Biochemist: A phenylalanine set among arginines marks this site on our target, a bacterial DUF1330 domain-containing protein.

The target sequence is: MPNDSRPKGYWVAHVDVHDMERYKDYINANGPVFAEYDARFLVRGGGREVREGQFRSRTVVIEFKDFETAKACYDSMAYQDAKALRDPVSAGDMQIIEGYGE

The starting 75-residue minibinder is: MSEKEALRRELEAKLEAELEKIEEAKRRGASKDRIRAMYDHAEYVIDFYIEYGGLEDMKERREELRREWREYARQ

Co-folded model of the target and the binder:
């Protein structure tokens, strides 16, 4: 049916972690949130080669059921509480992107 | 104890806690999607310690979790 072909939603982030010890609090807090939204990690700091431009050292790509779900996870109180734990100890660029449908 | 060995023990304790949560979720009938996400999180924790803690030898433990999830998914 047509409704089963909705494009996926994605988080794409590039992050520098300044304090590993404190960043662990964010990791512990975000696990239940990602589980609630059935998030799937596609990239989580694996091998990488920068060919052009500049990027922070760690890349994360997370897939969600659709664009609205990816936005809902980010906007949730639970995720925003977790984010507050990483804000003082990391620097990042993060965007939410709708995938190519079909 | 070296700094790496201390981080390894910390990671192992954290993984034990995460695996207990996964087993509890299985006992409570959580969906396969929910259990997959919990395994994904546990692997993410290991990857973080490898990347920022220098624990390259923990790659084998990450692969063990991946195999455990795959075995569970087939049931």
């Amino acid at each position: 049916m047509p409704n089963d072909s909705r494009p996926k939603g994605y988080w794409v982030a590039h992050v520098d972690v300044h304090d590993m010890e404190r960043y662990k609090d964010y990791i512990n807090a975000n696990g239940p949130v990602f589980a609630e939204y059935d998030a799937r990690f596609l990239v989580r700091g694996g091998g990488r080669e920068v060919r052009e431009g500049q990027f922070r050292s760690r890349t994360v790509v997370i897939e969600f059921k659709d664009f609205e779900t990816a936005k809902a996870c980010y906007d949730s109180m639970a995720y925003q509480d977790a984010k507050a734990l990483r804000d003082p100890v990391s620097a990042g660029d993060m965007q939410i992107i709708e995938g190519y449908g079909e | 104890m070296s700094e790496k060995e201390a981080l390894r023990r910390e990671l192992e304790a954290k993984l034990e806690a995460e695996l207990e949560k996964i087993e509890e979720a299985k006992r409570r009938g959580a969906s396969k999607d929910r259990i997959r996400a919990m395994y994904d999180h546990a692997e993410y924790v290991i990857d973080f310690y490898i990347e920022y803690g220098g624990l390259e030898d923990m790659k084998e433990r990450r692969e063990e979790l991946r195999r455990e999830w795959r075995e569970y998914a087939r049931q």

Structural biologist: All structures and outcomes here are computed predictions, untested by experiment. Each round is compared with the reference, the best design so far.

Biochemist: The first round changes binder Ala6 to Arg in helix 1 and Arg62 to Leu in helix 3. What happens?

Structural biologist: The starting design has no reliable placement, so its contacts are unknown. Predicted binding is improved, making this the reference. Arg6 forms a salt bridge with target Glu21, despite lying near target Lys24, while Leu62 makes no lasting contact. The bridge may help, but neither change is tested alone.

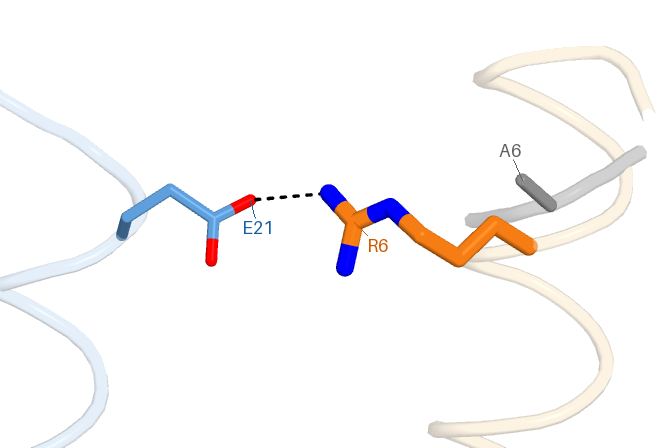
Ala6 to Arg beside target Glu21, with the old side chain gray, the new one orange and target residues blue. These views use one predicted model apiece and draw its polar contacts as dashes; the text follows the consensus of the predictions, so the two can differ.

Biochemist: What about Phe48 to Met in helix 2, with Arg66 to Gln in helix 3?

Structural biologist: Phe48 rests against target Val17, Met20, Tyr23, Lys24 and Ile27; Arg66 lies near target Arg44. Predicted binding is unchanged, so the reference stays. Met48 keeps much of the hydrophobic contact, which probably suffices, and Gln66 grazes Arg44.

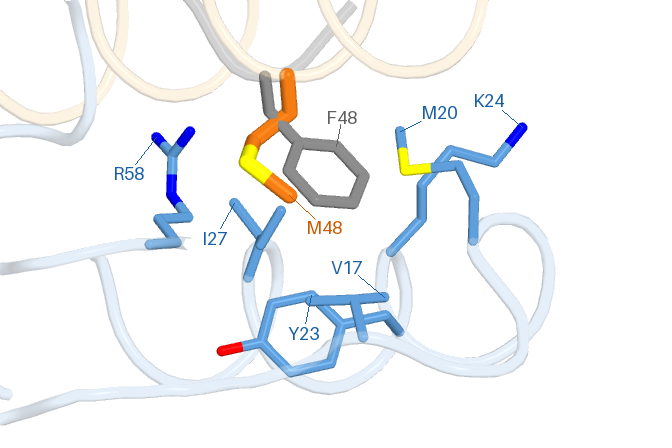
Phe48 to Met, with target Met20, Tyr23 and Ile27.

Biochemist: And Tyr44 to Asn, in helix 2?

Structural biologist: Tyr44 contacts target Ile27, Phe41 and Arg44. The change is predicted to be tolerated, but is not kept. Asn44 loses Ile27, while binder Asp47 gains a salt bridge to target Arg58, perhaps compensating.

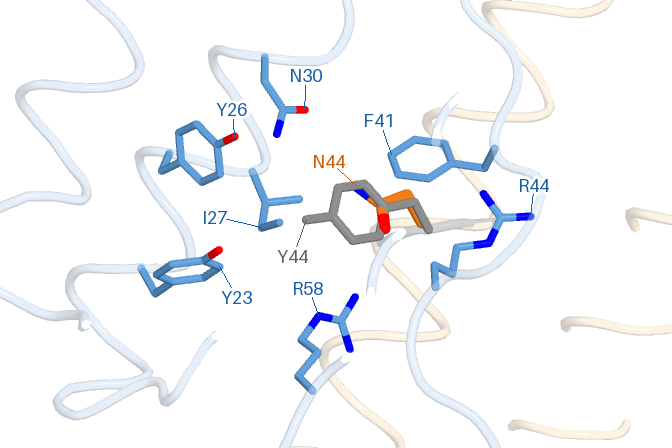
Tyr44 to Asn, with target Ile27, Phe41 and Arg44.

Biochemist: Suppose helix 2 takes Asp40 to Ser, His41 to Tyr and Glu51 to Gln.

Structural biologist: Asp40 hydrogen-bonds with target Phe41 and Arg44, His41 touches target Ile27 and Gly31, and Glu51 pairs with target Arg58. Computed binding goes up sharply, and all three carry forward. Ser40 keeps the bond to the Phe41 backbone, Tyr41 adds one to the Ile27 backbone, and Gln51 bonds to Arg58 and the backbone of target Arg44 and Gly45. Backbone bonds may seat the helix better, though the credit cannot be divided here.

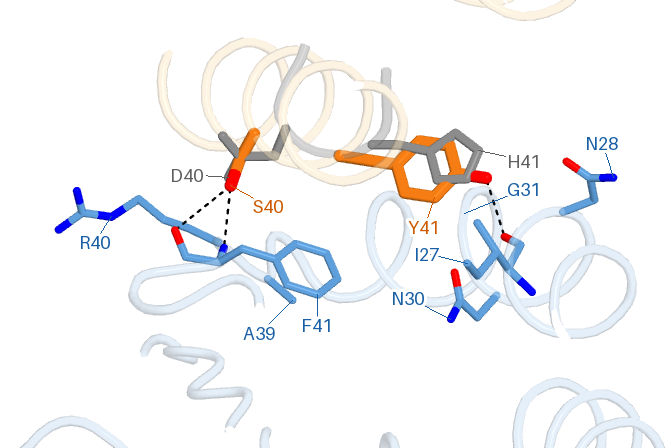
His41 to Tyr and Asp40 to Ser, with target Ile27, Gly31, Arg40 and Phe41.

Biochemist: How about Tyr44 to Leu and Ile50 to Ala, on the same helix?

Structural biologist: Tyr44 still meets target Ile27, Phe41 and Arg44; Ile50 has no consistent partner. Computed binding holds level, and neither is kept. Leu44 retains Phe41 and Arg44, suggesting the Ile27 contact is dispensable here.

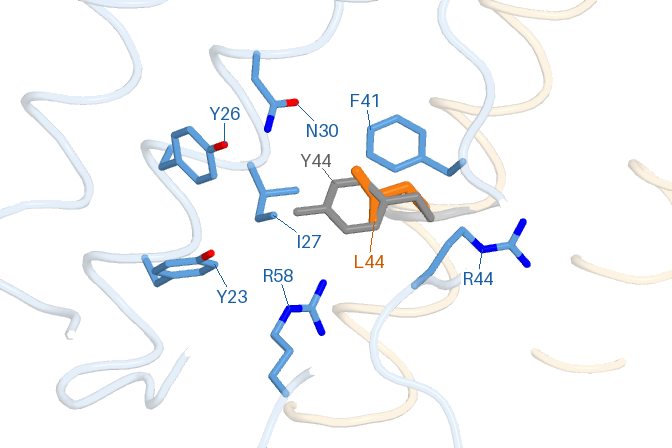
Tyr44 to Leu, with target Ile27, Phe41 and Arg44.

Biochemist: And nearby Tyr49 to Phe?

Structural biologist: Tyr49 leans on target Lys24. The variant matches the reference in silico and is set aside. Phe49 makes the same contact, so the hydroxyl seems unnecessary.

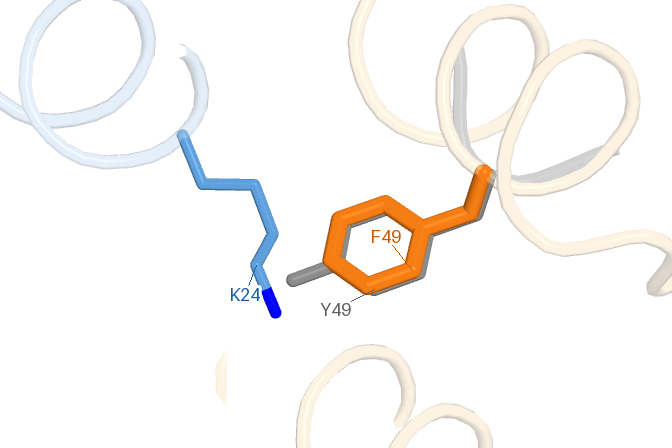
Tyr49 to Phe, with target Lys24.

Biochemist: What of Leu7 to Phe and Lys14 to Tyr in helix 1, plus Glu43 to Gln and Gln51 to Arg in helix 2?

Structural biologist: On the target, Leu7 brushes Glu21 and Lys24, Lys14 hydrogen-bonds to Asn28, Glu43 pairs with Arg44, and Gln51 bonds to Arg44, Gly45 and Arg58. Predicted binding is greatly reduced, and the set is dropped. The binder no longer has a reliable placement. Arg51 might be repelled by the target's arginines, but any of the four could contribute.

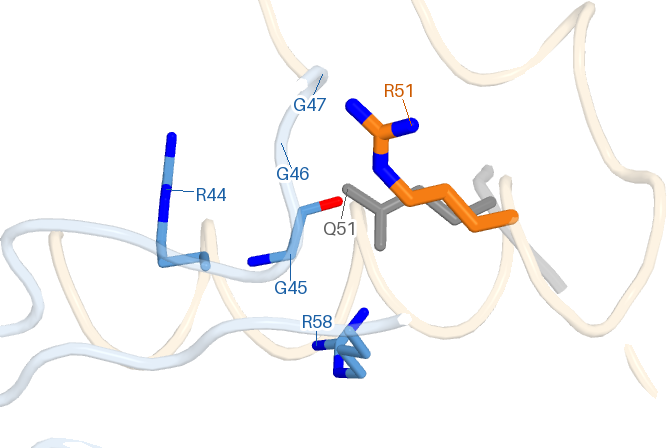
Gln51 to Arg, with target Arg44, Gly45 and Arg58.

Biochemist: What does Arg36 to Asn do, early in helix 2?

Structural biologist: Arg36 lies against the similarly charged target Arg40. Predicted binding is unchanged, as is the reference. Asn36 hardly reaches Arg40, so lost packing may offset relieved repulsion.

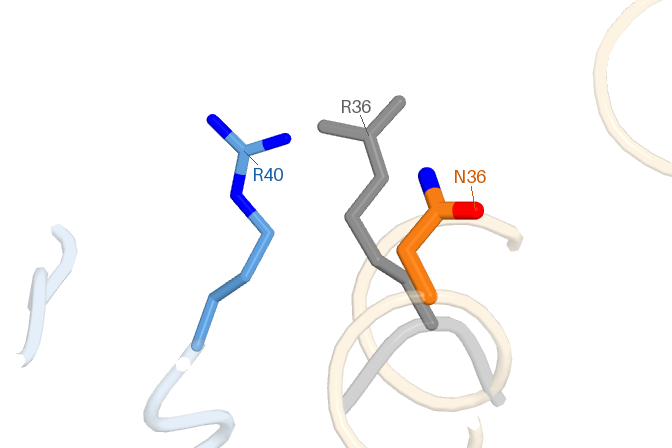
Arg36 to Asn, with target Arg40.

Biochemist: Take Tyr41 to Trp, Phe48 to Glu and Gly53 to Trp, all in helix 2.

Structural biologist: Tyr41 bonds to the backbone of target Ile27, Phe48 covers the patch around target Met20 and Tyr23, and Gly53 skims Met20. This variant underperforms badly in silico and is discarded. Trp41 touches more surface but loses the hydrogen bond, Glu48 trades most of the patch for a salt bridge to target Arg58, and Trp53 meets target Met20 and Lys24. Putting charge on a hydrophobic patch is a plausible cause, though not an isolated one.

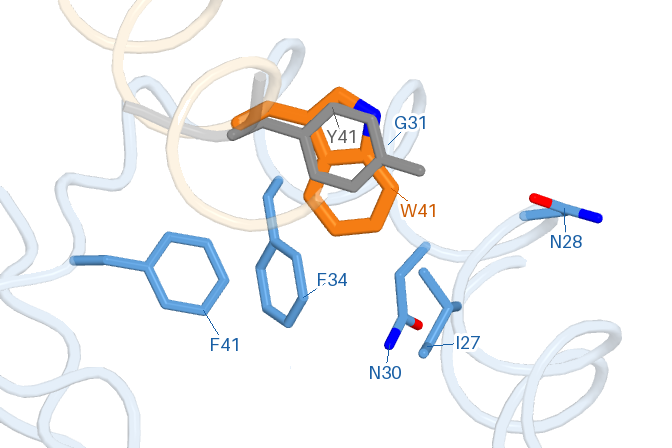
Tyr41 to Trp, with target Ile27, Asn30, Gly31, Phe34 and Phe41.

Biochemist: And returning Gln51 to Glu?

Structural biologist: Gln51 bonds to target Arg44, Gly45 and Arg58. The reversal is predicted to be tolerated, with Gln staying in the reference. Glu51 replaces those bonds with a salt bridge to Arg58. The earlier large gain therefore probably owes more to binder Ser40, Tyr41 or both.

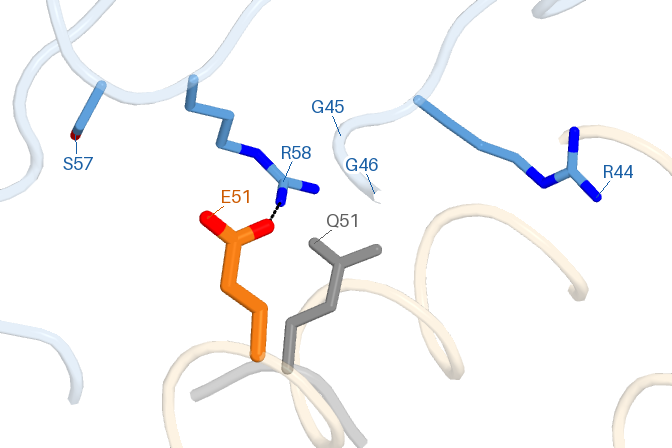
Gln51 to Glu, with target Arg44, Gly45 and Arg58.

Biochemist: How does Tyr44 to Ile fare?

Structural biologist: Tyr44 spans target Ile27, Phe41 and Arg44. Computed binding goes down, so Tyr stays. Ile44 keeps only Phe41, and binder Asp47 switches its salt bridge from target Arg44 to Arg58. Leu and Asn both reach Arg44; the beta-branched shape of Ile may prevent that.

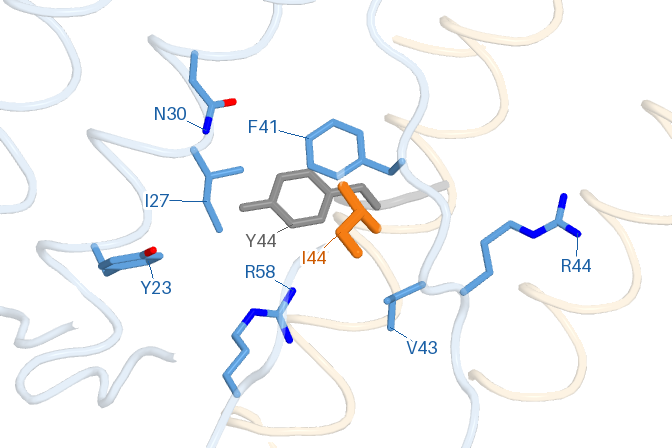
Tyr44 to Ile, with target Phe41, Arg44 and Arg58.

Biochemist: And Ser40 to Glu?

Structural biologist: Ser40 touches target Arg40 and bonds to the backbone of target Phe41. The change is predicted to be damaging and is not adopted. Glu40 keeps both contacts and even adds a salt bridge to Arg40, but binder Arg34 loses target Glu36. Perhaps the longer side chain displaces the helix.

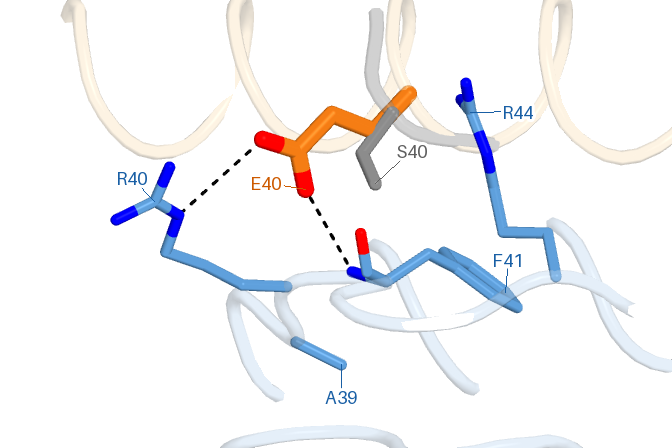
Ser40 to Glu, with target Arg40 and Phe41.

Biochemist: What about Ala37 to Arg and Gly53 to Asn, toward opposite ends of helix 2?

Structural biologist: Ala37 sits against target Asp38 and Ala39, while Gly53 just reaches target Met20. Computed binding stays level, and the reference stands. Arg37 forms a salt bridge with Asp38, and Asn53 bonds to target Lys24. Binder Arg34 loses target Ala35, possibly cancelling those gains.

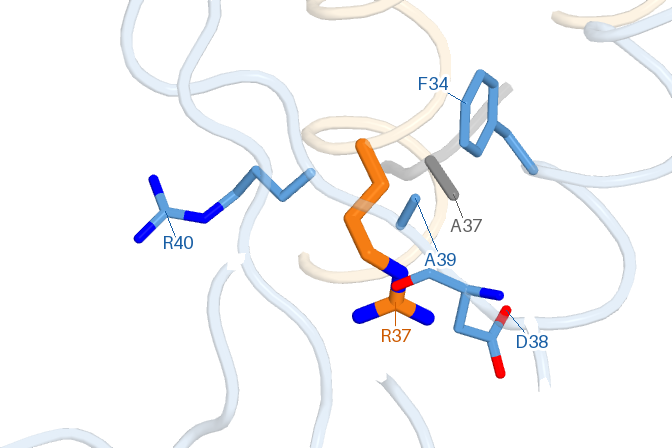
Ala37 to Arg, with target Asp38, Ala39 and Arg40.

Biochemist: What does Tyr44 to Asn do in the current reference?

Structural biologist: Tyr44 again starts against target Ile27, Phe41 and Arg44. This time the variant outperforms the reference in silico and replaces it. Asn44 keeps Phe41 and Arg44 and adds a hydrogen bond to target Arg58, absent in its earlier round. The intervening changes at binder positions 40, 41 and 51 may make that bond possible, so a substitution's value can depend on its neighbours.

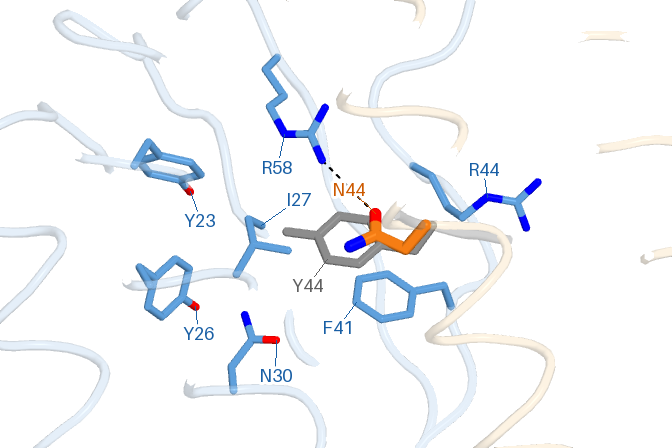
Tyr44 to Asn, with target Phe41, Arg44 and Arg58.

Biochemist: And Arg34 to Leu, early in helix 2?

Structural biologist: Arg34 bonds to the backbone of target Ala35 and Glu36 and pairs with target Asp38. Predicted binding is reduced, so Arg remains. Leu34 touches only Ala35, probably because a shorter, nonpolar side chain cannot engage this polar helix end.

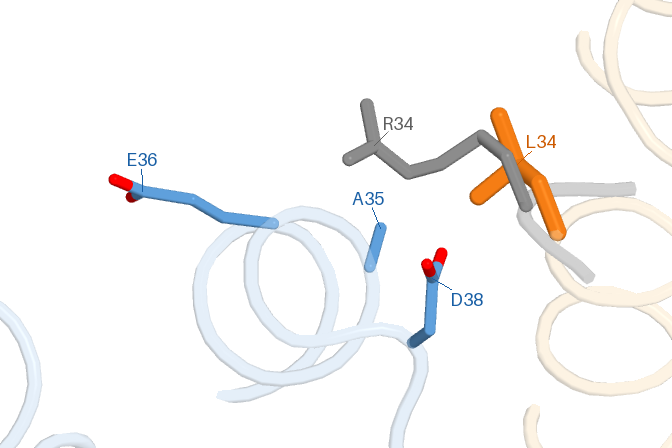
Arg34 to Leu, with target Ala35, Glu36 and Asp38.

Biochemist: How about Glu60 to Pro, in helix 3?

Structural biologist: Glu60 has no regular target contact. The change is predicted to be tolerated, without being kept. Pro60 has none either, which may explain why, although proline can disturb helices.

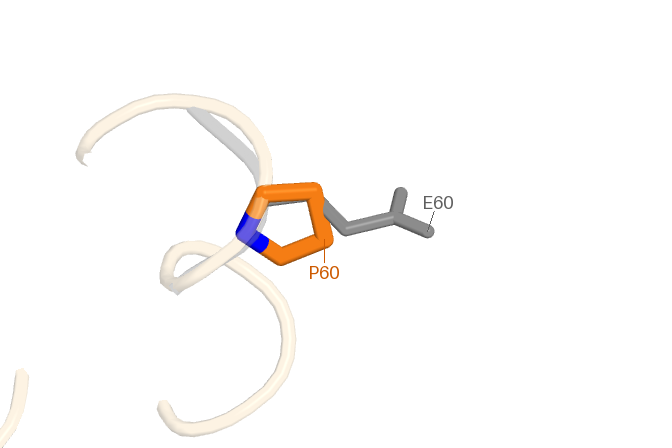
Glu60 to Pro, with no target residue near enough to draw.

Biochemist: Consider Glu16 to Lys and Leu19 to Arg in helix 1, Glu43 to Met in helix 2, and Arg66 to Glu in helix 3.

Structural biologist: Glu16 and Leu19 lack stable target contacts; Glu43 pairs with target Arg44, and Arg66 puts positive charge near it. The set is predicted to be advantageous and is kept. Met43 lies against Arg44, while the other three make no persistent contact. That packing or reduced repulsion could help, but no change is isolated.

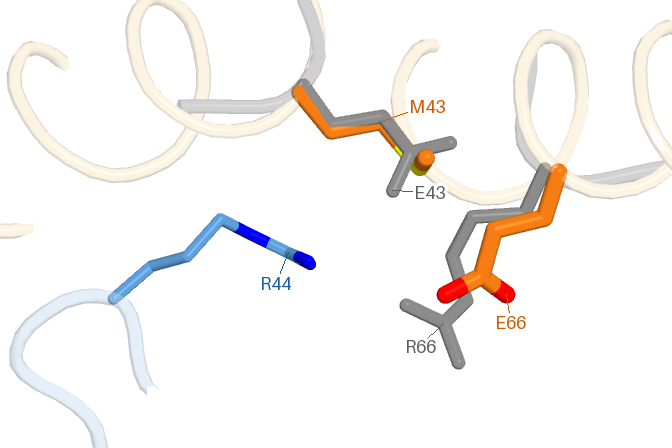
Glu43 to Met and Arg66 to Glu, with target Arg44.

Biochemist: Which design is best overall?

Structural biologist: That one, which far outperforms the start in silico and has a confidently predicted interface.

Its sequence is: MSEKERLRRELEAKLKAEREKIEEAKRRGASKDRIRAMYSYAMNVIDFYIQYGGLEDMKERLEELEREWREYARQ

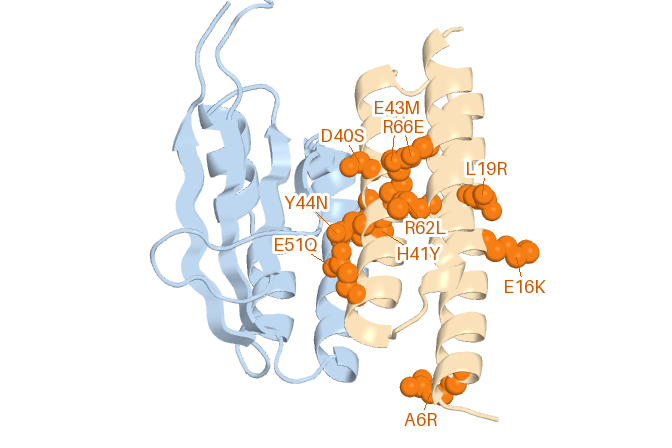
The final complex, with the target pale blue, the binder pale orange and side chains differing from the start as orange spheres.

Biochemist: So what does this target want from a binder?

Structural biologist: The predictions favor an interface carried by helix 2, with Arg34, a small Ser40 and Tyr41 all bonding to the target's backbone. Binder position 48 suits hydrophobic Phe or Met, and 49 accepts Tyr or Phe. Around target Arg44 and Arg58, the favored binder offers Met43, Asn44, Asp47 and Gln or Glu at 51. From helix 1, Arg6 pairs with target Glu21.

The predictions argue against binder Leu34, Glu40 and Ile44. Glu48 and Arg51 are also suspect, though both appear only alongside other changes. An extra salt bridge is no guarantee of better predicted binding when existing contacts are lost with it.